# Mutations in a minibinder against a thermonuclease family protein

The target was a thermonuclease family protein from Enterobacteriaceae.

Target sequence: MRVRLYGIDAPESKQAWGQKSKQALSTAVAGKTVKVVNHGPDVYGRELGTIWLDGYDINASMVDSGLAWVYRFQDEAVVPSYIKFDTGAKNASIGLWSDKSPIPPWEWRQINKKTEKPEKKTPRPNW

Starting binder sequence: QPVTLEEVIAEYRAAREKHGPGPRRFGGNLEIELVFASSLSRREQRRERRRIEREIREAYKRGLPVVYEMRVSPDAVRRSPRAQ

Predicted structure:
């Protein structure tokens, strides 16, 4: 069963901090038993959830460690209690915030869509 | 201070009330893969999967989250192509 982490957005695999973010999440939870607060499907049928391990909100810890951004909808944080972790990580220059001008994942995706050209002849689906 | 499980559930309910019923776009690109305990047979795993999935759909109709425990796959973390 697949669960998408509710309320956060992490750097993409090829983006700065993307591999470190993925590795940190794996190190924290892989092979362990977690509690899942399942929020139901998104508009694409993907299950959304908040992951709990040892009394800690893992989604929040990703933000607190500068490994993910707070997810916002219409300029509002989807999980308002994550804002303090986002602010704390920024102020301490933790993780991705050690970069002077970090690019949000949603901007990085748009930039990479614009720079992708067919002359490279990559047999990739459009994702 | 630490977010409690009760606060997470309360925030979900508040968001559900604020934005109304229906699917949400409230997650980014990270996913984990959950697996059943290795002590379960494949038949037992399929039965348990169907049970959890039914609970999730029934709770969603009532505006409630489902809380369950599962093991995270050792190769668990991936990016989803639909991260918007």

Nothing was measured in the lab: every structure and every effect described here is a computational prediction.

## Phe26His and Arg79Phe

With histidine in place of binder Phe26 and phenylalanine in place of binder Arg79, the change was predicted to be neutral. In its loop, His26 kept contact with target Tyr6 and Gly7 but traded target Phe73 and Val78 for Leu48 and Tyr71. On the third strand, Phe79 gave up hydrogen bonds to the target backbone for wider packing. Gains and losses may have cancelled, and the starting design remained the reference, the best design so far.

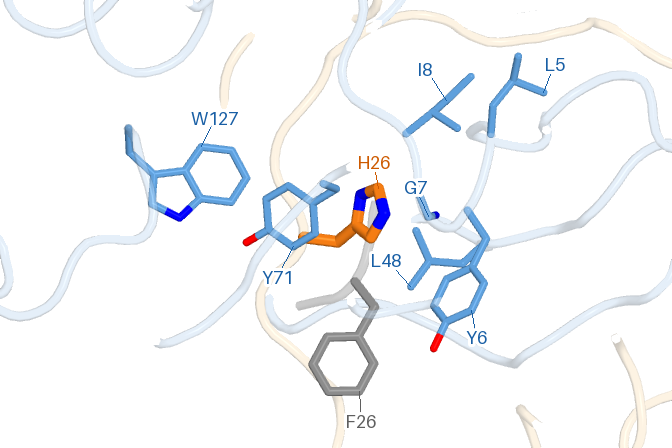
Histidine in place of Phe26 near target Tyr6, Gly7, Leu48 and Tyr71, with the old side chain gray, the new one orange and target residues blue. Only one of the repeated predictions is pictured each time, with dashes for its possible hydrogen bonds; some don't hold up in repeat predictions, and the text doesn't count them.

## Pro23Asn, Glu31Arg and Tyr68Leu

Asparagine in place of Pro23, arginine in place of Glu31 and leucine in place of Tyr68 were flagged for far looser predicted binding than the reference. The variant could not be placed reliably, so its contacts were unknown. Glu31 had lain against target Arg4, which might repel an arginine, and leucine could not reproduce the tyrosine's hydrogen bond to target Asn38. None was kept.

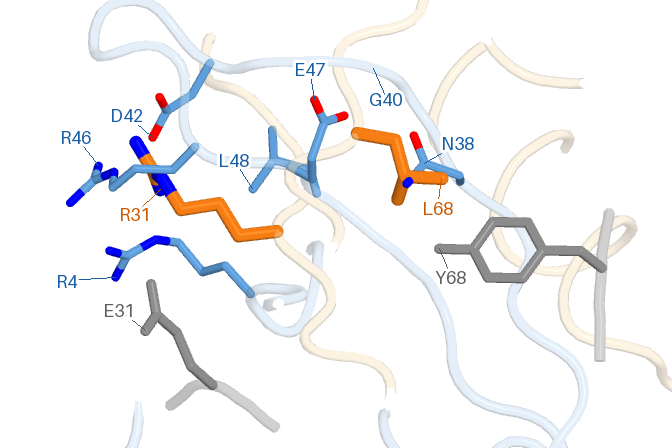
Arginine in place of Glu31 and leucine in place of Tyr68, laid onto the earlier pose near target Arg4, Asn38 and Arg46.

## Leu30Ile and Glu33Ile

With isoleucine in place of both Leu30 and Glu33, the binder was expected to bind about the same. On the first strand, Ile30 still met target Ala10 and Leu25 and added Leu5 and Ile8, suggesting that this nonpolar patch accepted either isomer. Position 33 only grazed the target before and after. The reference stood.

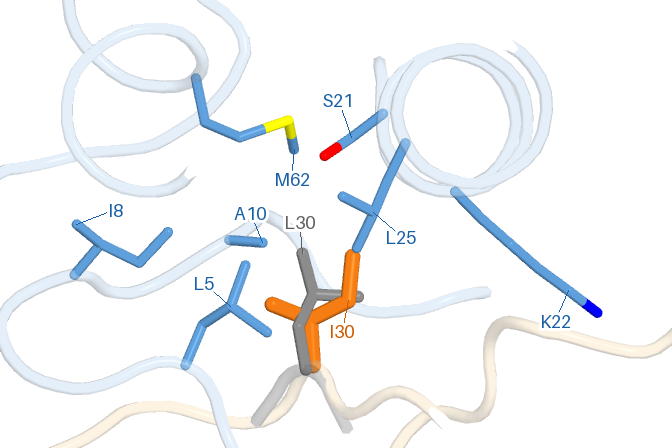
Isoleucine in place of Leu30 among target Leu5, Ile8, Ala10 and Leu25.

## Ser73Pro and Arg79Tyr

Following the introduction of proline in place of Ser73 and tyrosine in place of Arg79, predicted binding was enhanced. Tyr79 preserved the arginine's hydrogen bonds to the backbone of target Pro11 and Gly18 while packing against both, along with target Glu12, Ser13 and Lys22. It thus offered a ring like the earlier phenylalanine plus a hydroxyl donor. Binder position 73 stayed peripheral, making tyrosine the likelier contributor, although it was not tested alone. Both mutations entered the reference.

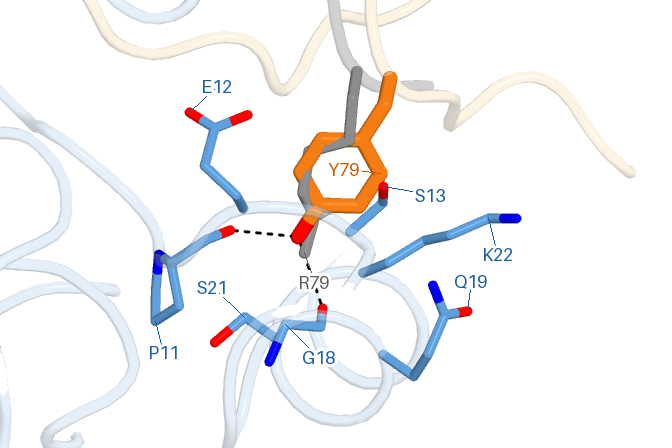
Tyrosine in place of Arg79 beside target Pro11, Glu12, Ser13, Gly18 and Lys22.

## Tyr60Phe and Val72Asp

Phenylalanine in place of Tyr60 and aspartate in place of Val72 made modelled binding far worse. On the second strand, Val72 had rested on target Val29, Ala30 and Val34. Asp72 held the backbone hydrogen bonds but packed only against target Val29, probably leaving a charge poorly solvated on a nonpolar surface. Position 60 made little contact in either model. Both mutations were dropped.

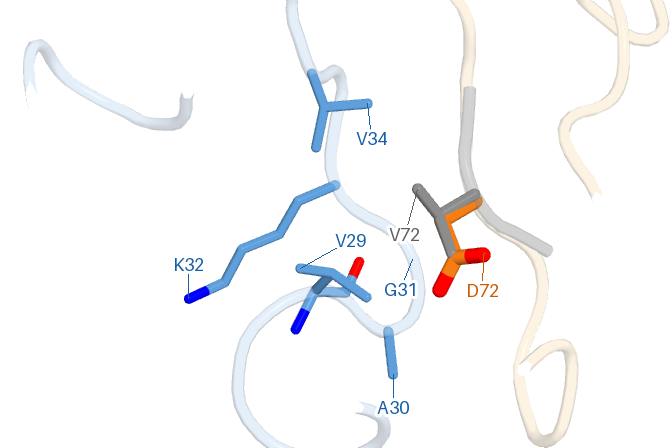
Aspartate in place of Val72 near target Val29, Ala30 and Val34.

## Leu30Trp and Val72Gln

Tryptophan in place of Leu30 and glutamine in place of Val72 gave a far worse predicted binder. Trp30 reached more of the target, including Ser21 and Met62, yet binder Ile32 lost target Ile51 and binder Tyr79 stopped packing against target Gly18. The bulky ring may have displaced its neighbours. Polar Gln72 also lost target Ala30, so either mutation could have been responsible. Neither was retained.

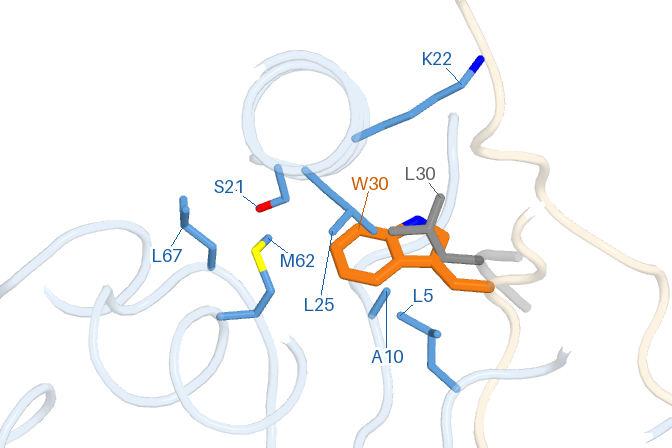
Tryptophan in place of Leu30 among target Leu5, Ser21, Leu25 and Met62.

## Gln1Phe, His19Tyr and Arg25Lys

Phenylalanine in place of Gln1, tyrosine in place of His19 and lysine in place of Arg25 were flagged for tighter predicted binding than the reference. Phe1 exchanged a backbone hydrogen bond to target Lys84 for packing against target Tyr56, Ser61, Asp64 and Phe85. On the first helix, Tyr19 met target Phe73, where the reference's histidine had lacked a stable contact. Lys25 lay against target Tyr71 and bonded through its backbone to target Arg4, although it approached the like charge of target Arg109. The added contacts plausibly outweighed that repulsion, and all three mutations were carried forward.

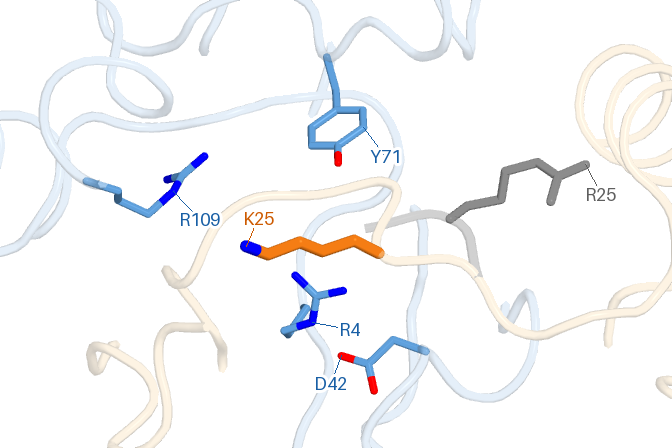
Lysine in place of Arg25 near target Arg4, Tyr71 and Arg109, with the old binder laid onto the new pose.

## Tyr12Phe and Gly27Pro

With phenylalanine in place of Tyr12 and proline in place of Gly27, the binder was expected to bind worse. Lacking the hydroxyl, Phe12 lost the hydrogen bond to the backbone of target His39, and it also left target Tyr6. Pro27 reached target Tyr71 and Arg109, but its loop lost backbone hydrogen bonds to target Arg4 and Gly7, perhaps because proline restricted its shape. The reference was unchanged.

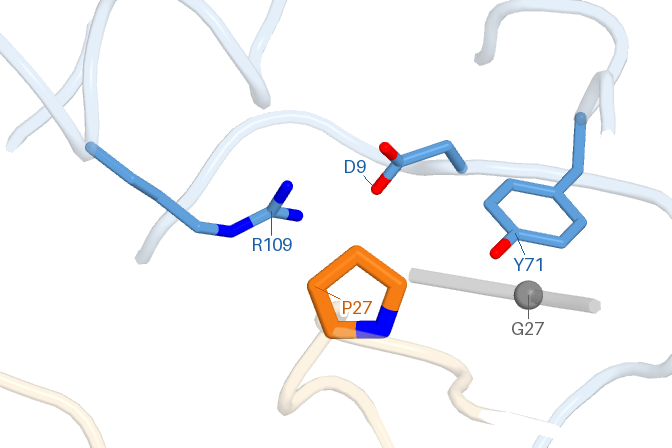
Proline in place of Gly27 near target Asp9, Tyr71 and Arg109, with the old binder laid onto the new pose.

## Val3Leu, Val67Asn and Val77Asn

After leucine was put in place of Val3 and asparagine in place of both Val67 and Val77, predicted binding was greatly reduced. No dependable pose emerged. In the reference, Val3 had touched target Phe85, Val67 target Lys35 and Val37, and Val77 target Lys22, Leu25 and Ser26. Asparagine is more polar than valine and less suited to strands, so packing and fold may both have suffered. The variant was set aside.

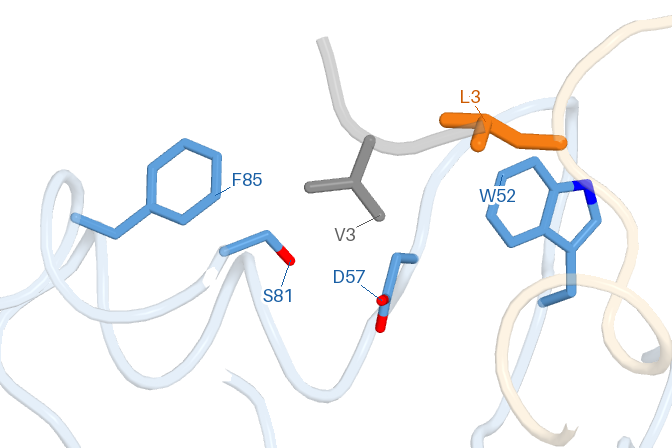
Leucine in place of Val3, laid onto the earlier pose near target Trp52, Asp57, Ser81 and Phe85.

## Gly27Pro and Glu53Arg

Proline in place of Gly27 and arginine in place of Glu53 made modelled binding worse. Arg53, on the second helix, only brushed target Met1. Pro27 again met target Tyr71 and Arg109 while the loop shed backbone bonds to target Arg4 and Gly7. The recurrence with a different partner mutation pointed toward proline as the cause. Neither mutation was kept.

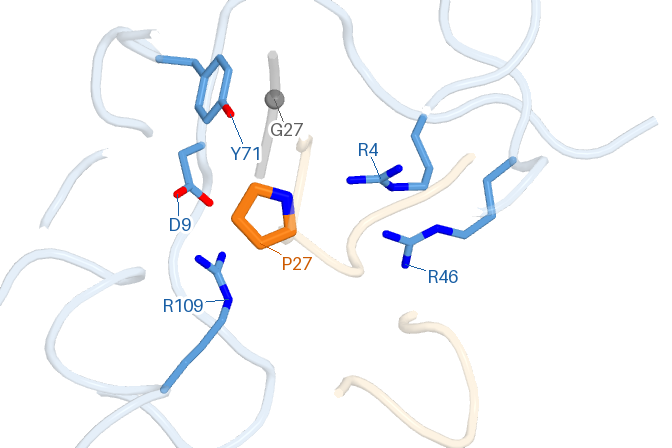
Proline in place of Gly27 near target Arg4, Tyr71 and Arg109, with the old binder laid onto the new pose.

## Phe1Gln, Phe26Pro and Pro73Arg

Glutamine in place of Phe1, proline in place of Phe26 and arginine in place of Pro73 gave a far worse predicted binder. Gln1 surrendered the terminal packing, while Arg73 stayed marginal. Pro26 left target Tyr6, Phe73 and Val78 for Asp42, Tyr44 and Arg46, and the loop lost backbone bonds to target Gly7 and Ile8. Proline's rigidity and missing amide hydrogen could explain that rearrangement. The reference stood.

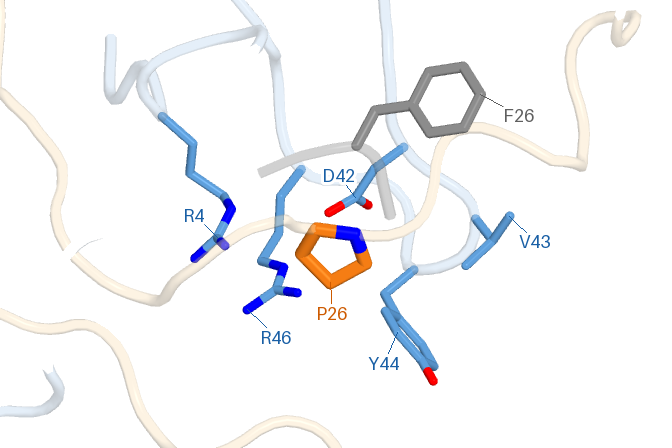
Proline in place of Phe26 near target Asp42, Tyr44 and Arg46, with the old binder laid onto the new pose.

## Pro65Asp, Arg71Trp and Gln84Asp

Aspartate in place of both Pro65 and Gln84, with tryptophan in place of Arg71, was flagged for far looser predicted binding. At the binder's C-terminus, Asp84 lost the glutamine's hydrogen bond and packing with target Tyr44. However, Asp65 gained a hydrogen bond to target His39, and Trp71 gained contacts with target Gly31 and Lys32. The contacts did not explain so large a decline. The variant was discarded.

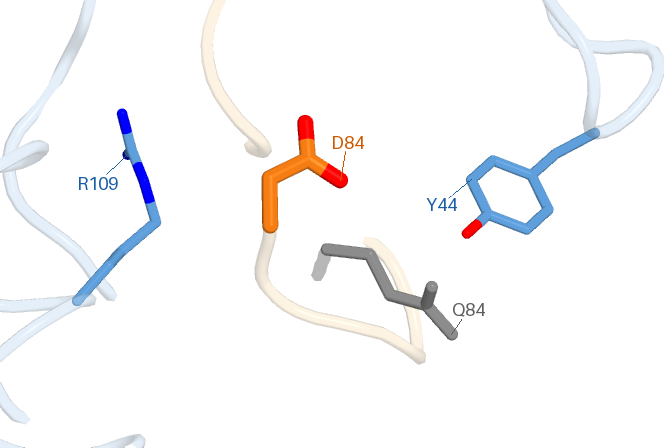
Aspartate in place of Gln84 beside target Tyr44 and Arg109.

## Gly27Ile, Leu30Asp and Val67Trp

With isoleucine in place of Gly27, aspartate in place of Leu30 and tryptophan in place of Val67, the binder was expected to bind far worse. Asp30 withdrew from target Ala10, Lys22 and Leu25, consistent with a carboxylate avoiding a largely nonpolar patch. Ile27 lost the backbone bond to target Arg4, whereas Trp67 kept the valine's partners. Positions 27 and 30 seemed the likelier causes, and nothing was carried forward.

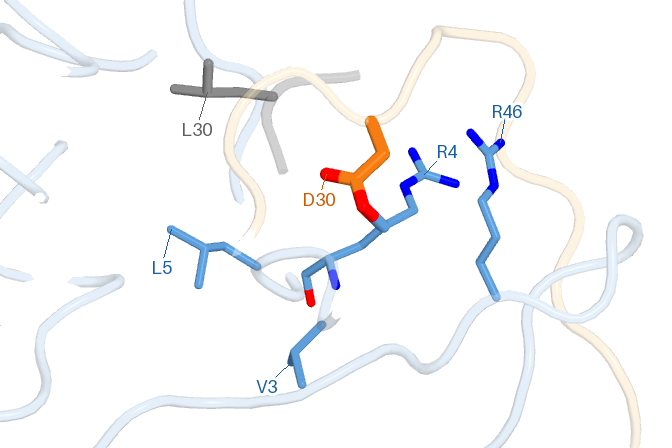
Aspartate in place of Leu30 near target Val3, Arg4, Leu5 and Arg46, with the old binder laid onto the new pose.

## Lys18Gly, Pro23Arg and Phe26Met

Following the introduction of glycine in place of Lys18, arginine in place of Pro23 and methionine in place of Phe26, predicted binding fell sharply. Binder Gly18 lost the salt bridge to target Glu76 and may have loosened the first helix. Arg23 met target Phe73 instead of Val43. Flexible Met26 reproduced neither the ring's packing nor the backbone bond to target Gly7. The reference was retained.

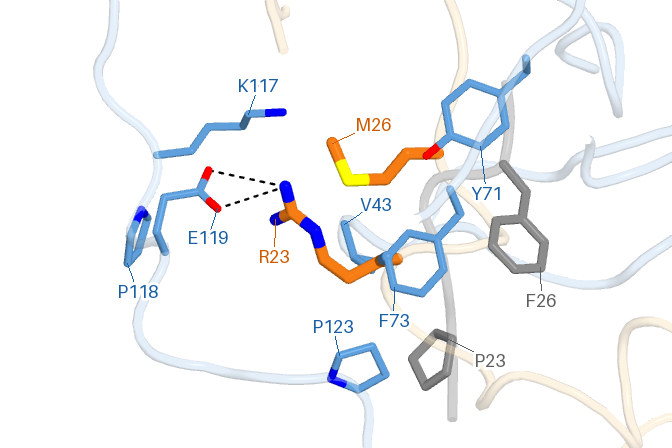
Methionine in place of Phe26 and arginine in place of Pro23 near target Val43, Tyr71 and Phe73.

## Leu5Glu, Phe26His and Ala76Gly

Glutamate in place of binder Leu5, histidine in place of Phe26 and glycine in place of Ala76 made modelled binding better. On the first helix, Glu5 still touched target Trp52 and added target Val37 and a salt bridge to target Lys35. His26 packed as it had earlier and gained a backbone bond to target Arg4 as binder Lys25 lost one. Gly76 had no lasting contact. Since histidine had previously appeared in a neutral variant, the salt bridge was a plausible but unisolated source of the gain. All three joined the reference.

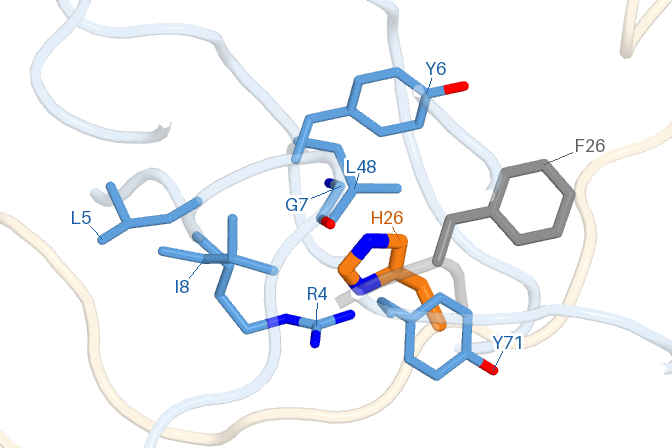
Histidine in place of Phe26 among target Arg4, Tyr6, Gly7, Leu48 and Tyr71.

## Thr4Asp, His26Leu and Pro65Thr

Aspartate in place of Thr4, leucine in place of His26 and threonine in place of Pro65 gave a worse predicted binder. Leu26 kept target Leu48 and Tyr71 but lost target Tyr6 and the hydrogen bonds to target Arg4 and Gly7, suggesting that nonpolar bulk alone was insufficient. Thr65 shifted from target Val37 to Asn38 and His39, and Asp4 remained at the fringe. None was adopted.

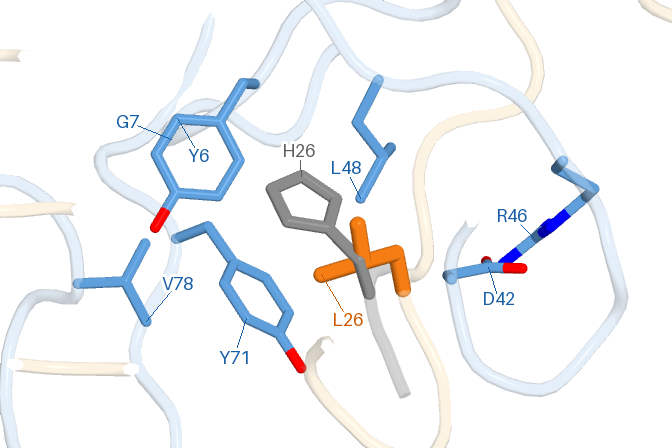
Leucine in place of His26 near target Tyr6, Gly7, Leu48 and Tyr71.

## His26Val, Gly27Gln and Val77Tyr

Valine in place of His26, glutamine in place of Gly27 and tyrosine in place of Val77 were flagged for looser predicted binding than the reference. Short, branched Val26 lost the histidine's packing and hydrogen bonds. Gln27 turned from target Arg4 toward Tyr71 and Arg109, and Tyr77 lost target Leu25. The loop had probably slipped from its seat, and the reference stayed as it was.

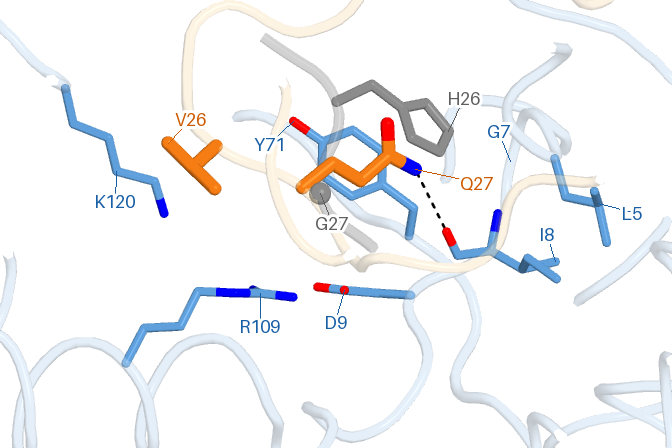
Valine in place of His26 and glutamine in place of Gly27 near target Gly7, Tyr71 and Arg109, with the old binder laid onto the new pose.

## The resulting design

The best design was the reference formed by adding Glu5, His26 and Gly76 to the earlier Phe1, Tyr19, Lys25, Pro73 and Tyr79. It was predicted to bind far better than the start, with a confidently modelled interface.

Final binder sequence: FPVTEEEVIAEYRAAREKYGPGPRKHGGNLEIELVFASSLSRREQRRERRRIEREIREAYKRGLPVVYEMRVPPDGVRYSPRAQ

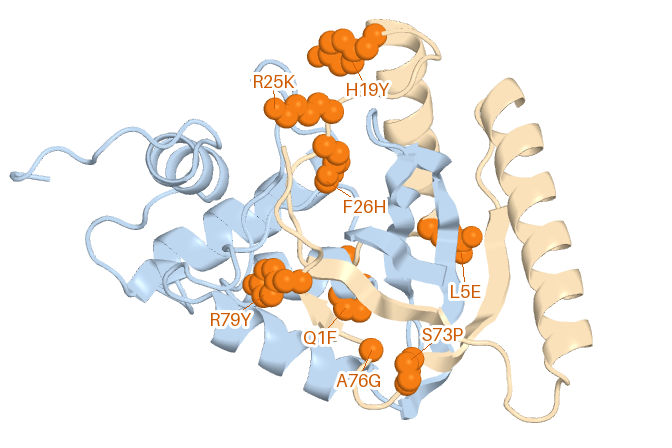
The whole final complex, with the target pale blue, the binder pale orange and side chains that differ from the start as orange spheres.

## What the predictions favor

The predictions favored binder strands that paired with the target backbone, through Ile32 and Leu34 at target Val3 and Met1, and through Val66, Tyr68, Met70 and Val72 along target Gly31 to Asn38. Modest nonpolar side chains suited these strands: leucine or isoleucine at binder position 30 against target Ala10 and Leu25, and valine at 72 and 77. Tyrosine at 79 combined packing with hydrogen bonds to target Pro11 and Gly18.

In the binder's loop, the preferred designs had histidine or phenylalanine at 26 beside target Tyr6 and Gly7, and glycine at 27 bonded to target Arg4. Along the first helix, Glu5 and Lys18 complemented target Lys35 and Glu76, while Tyr12 and Tyr19 met target His39 and Phe73.

Because mutations always came in groups, these preferences remain inferences. The predictions argued against proline at binder position 26 or 27, nonaromatic residues at 26, larger residues at 27, aspartate or tryptophan at 30, and polar replacements for the strand valines. Additional contacts seemed to offer little when they came at the cost of the loop's hydrogen bonds to the target.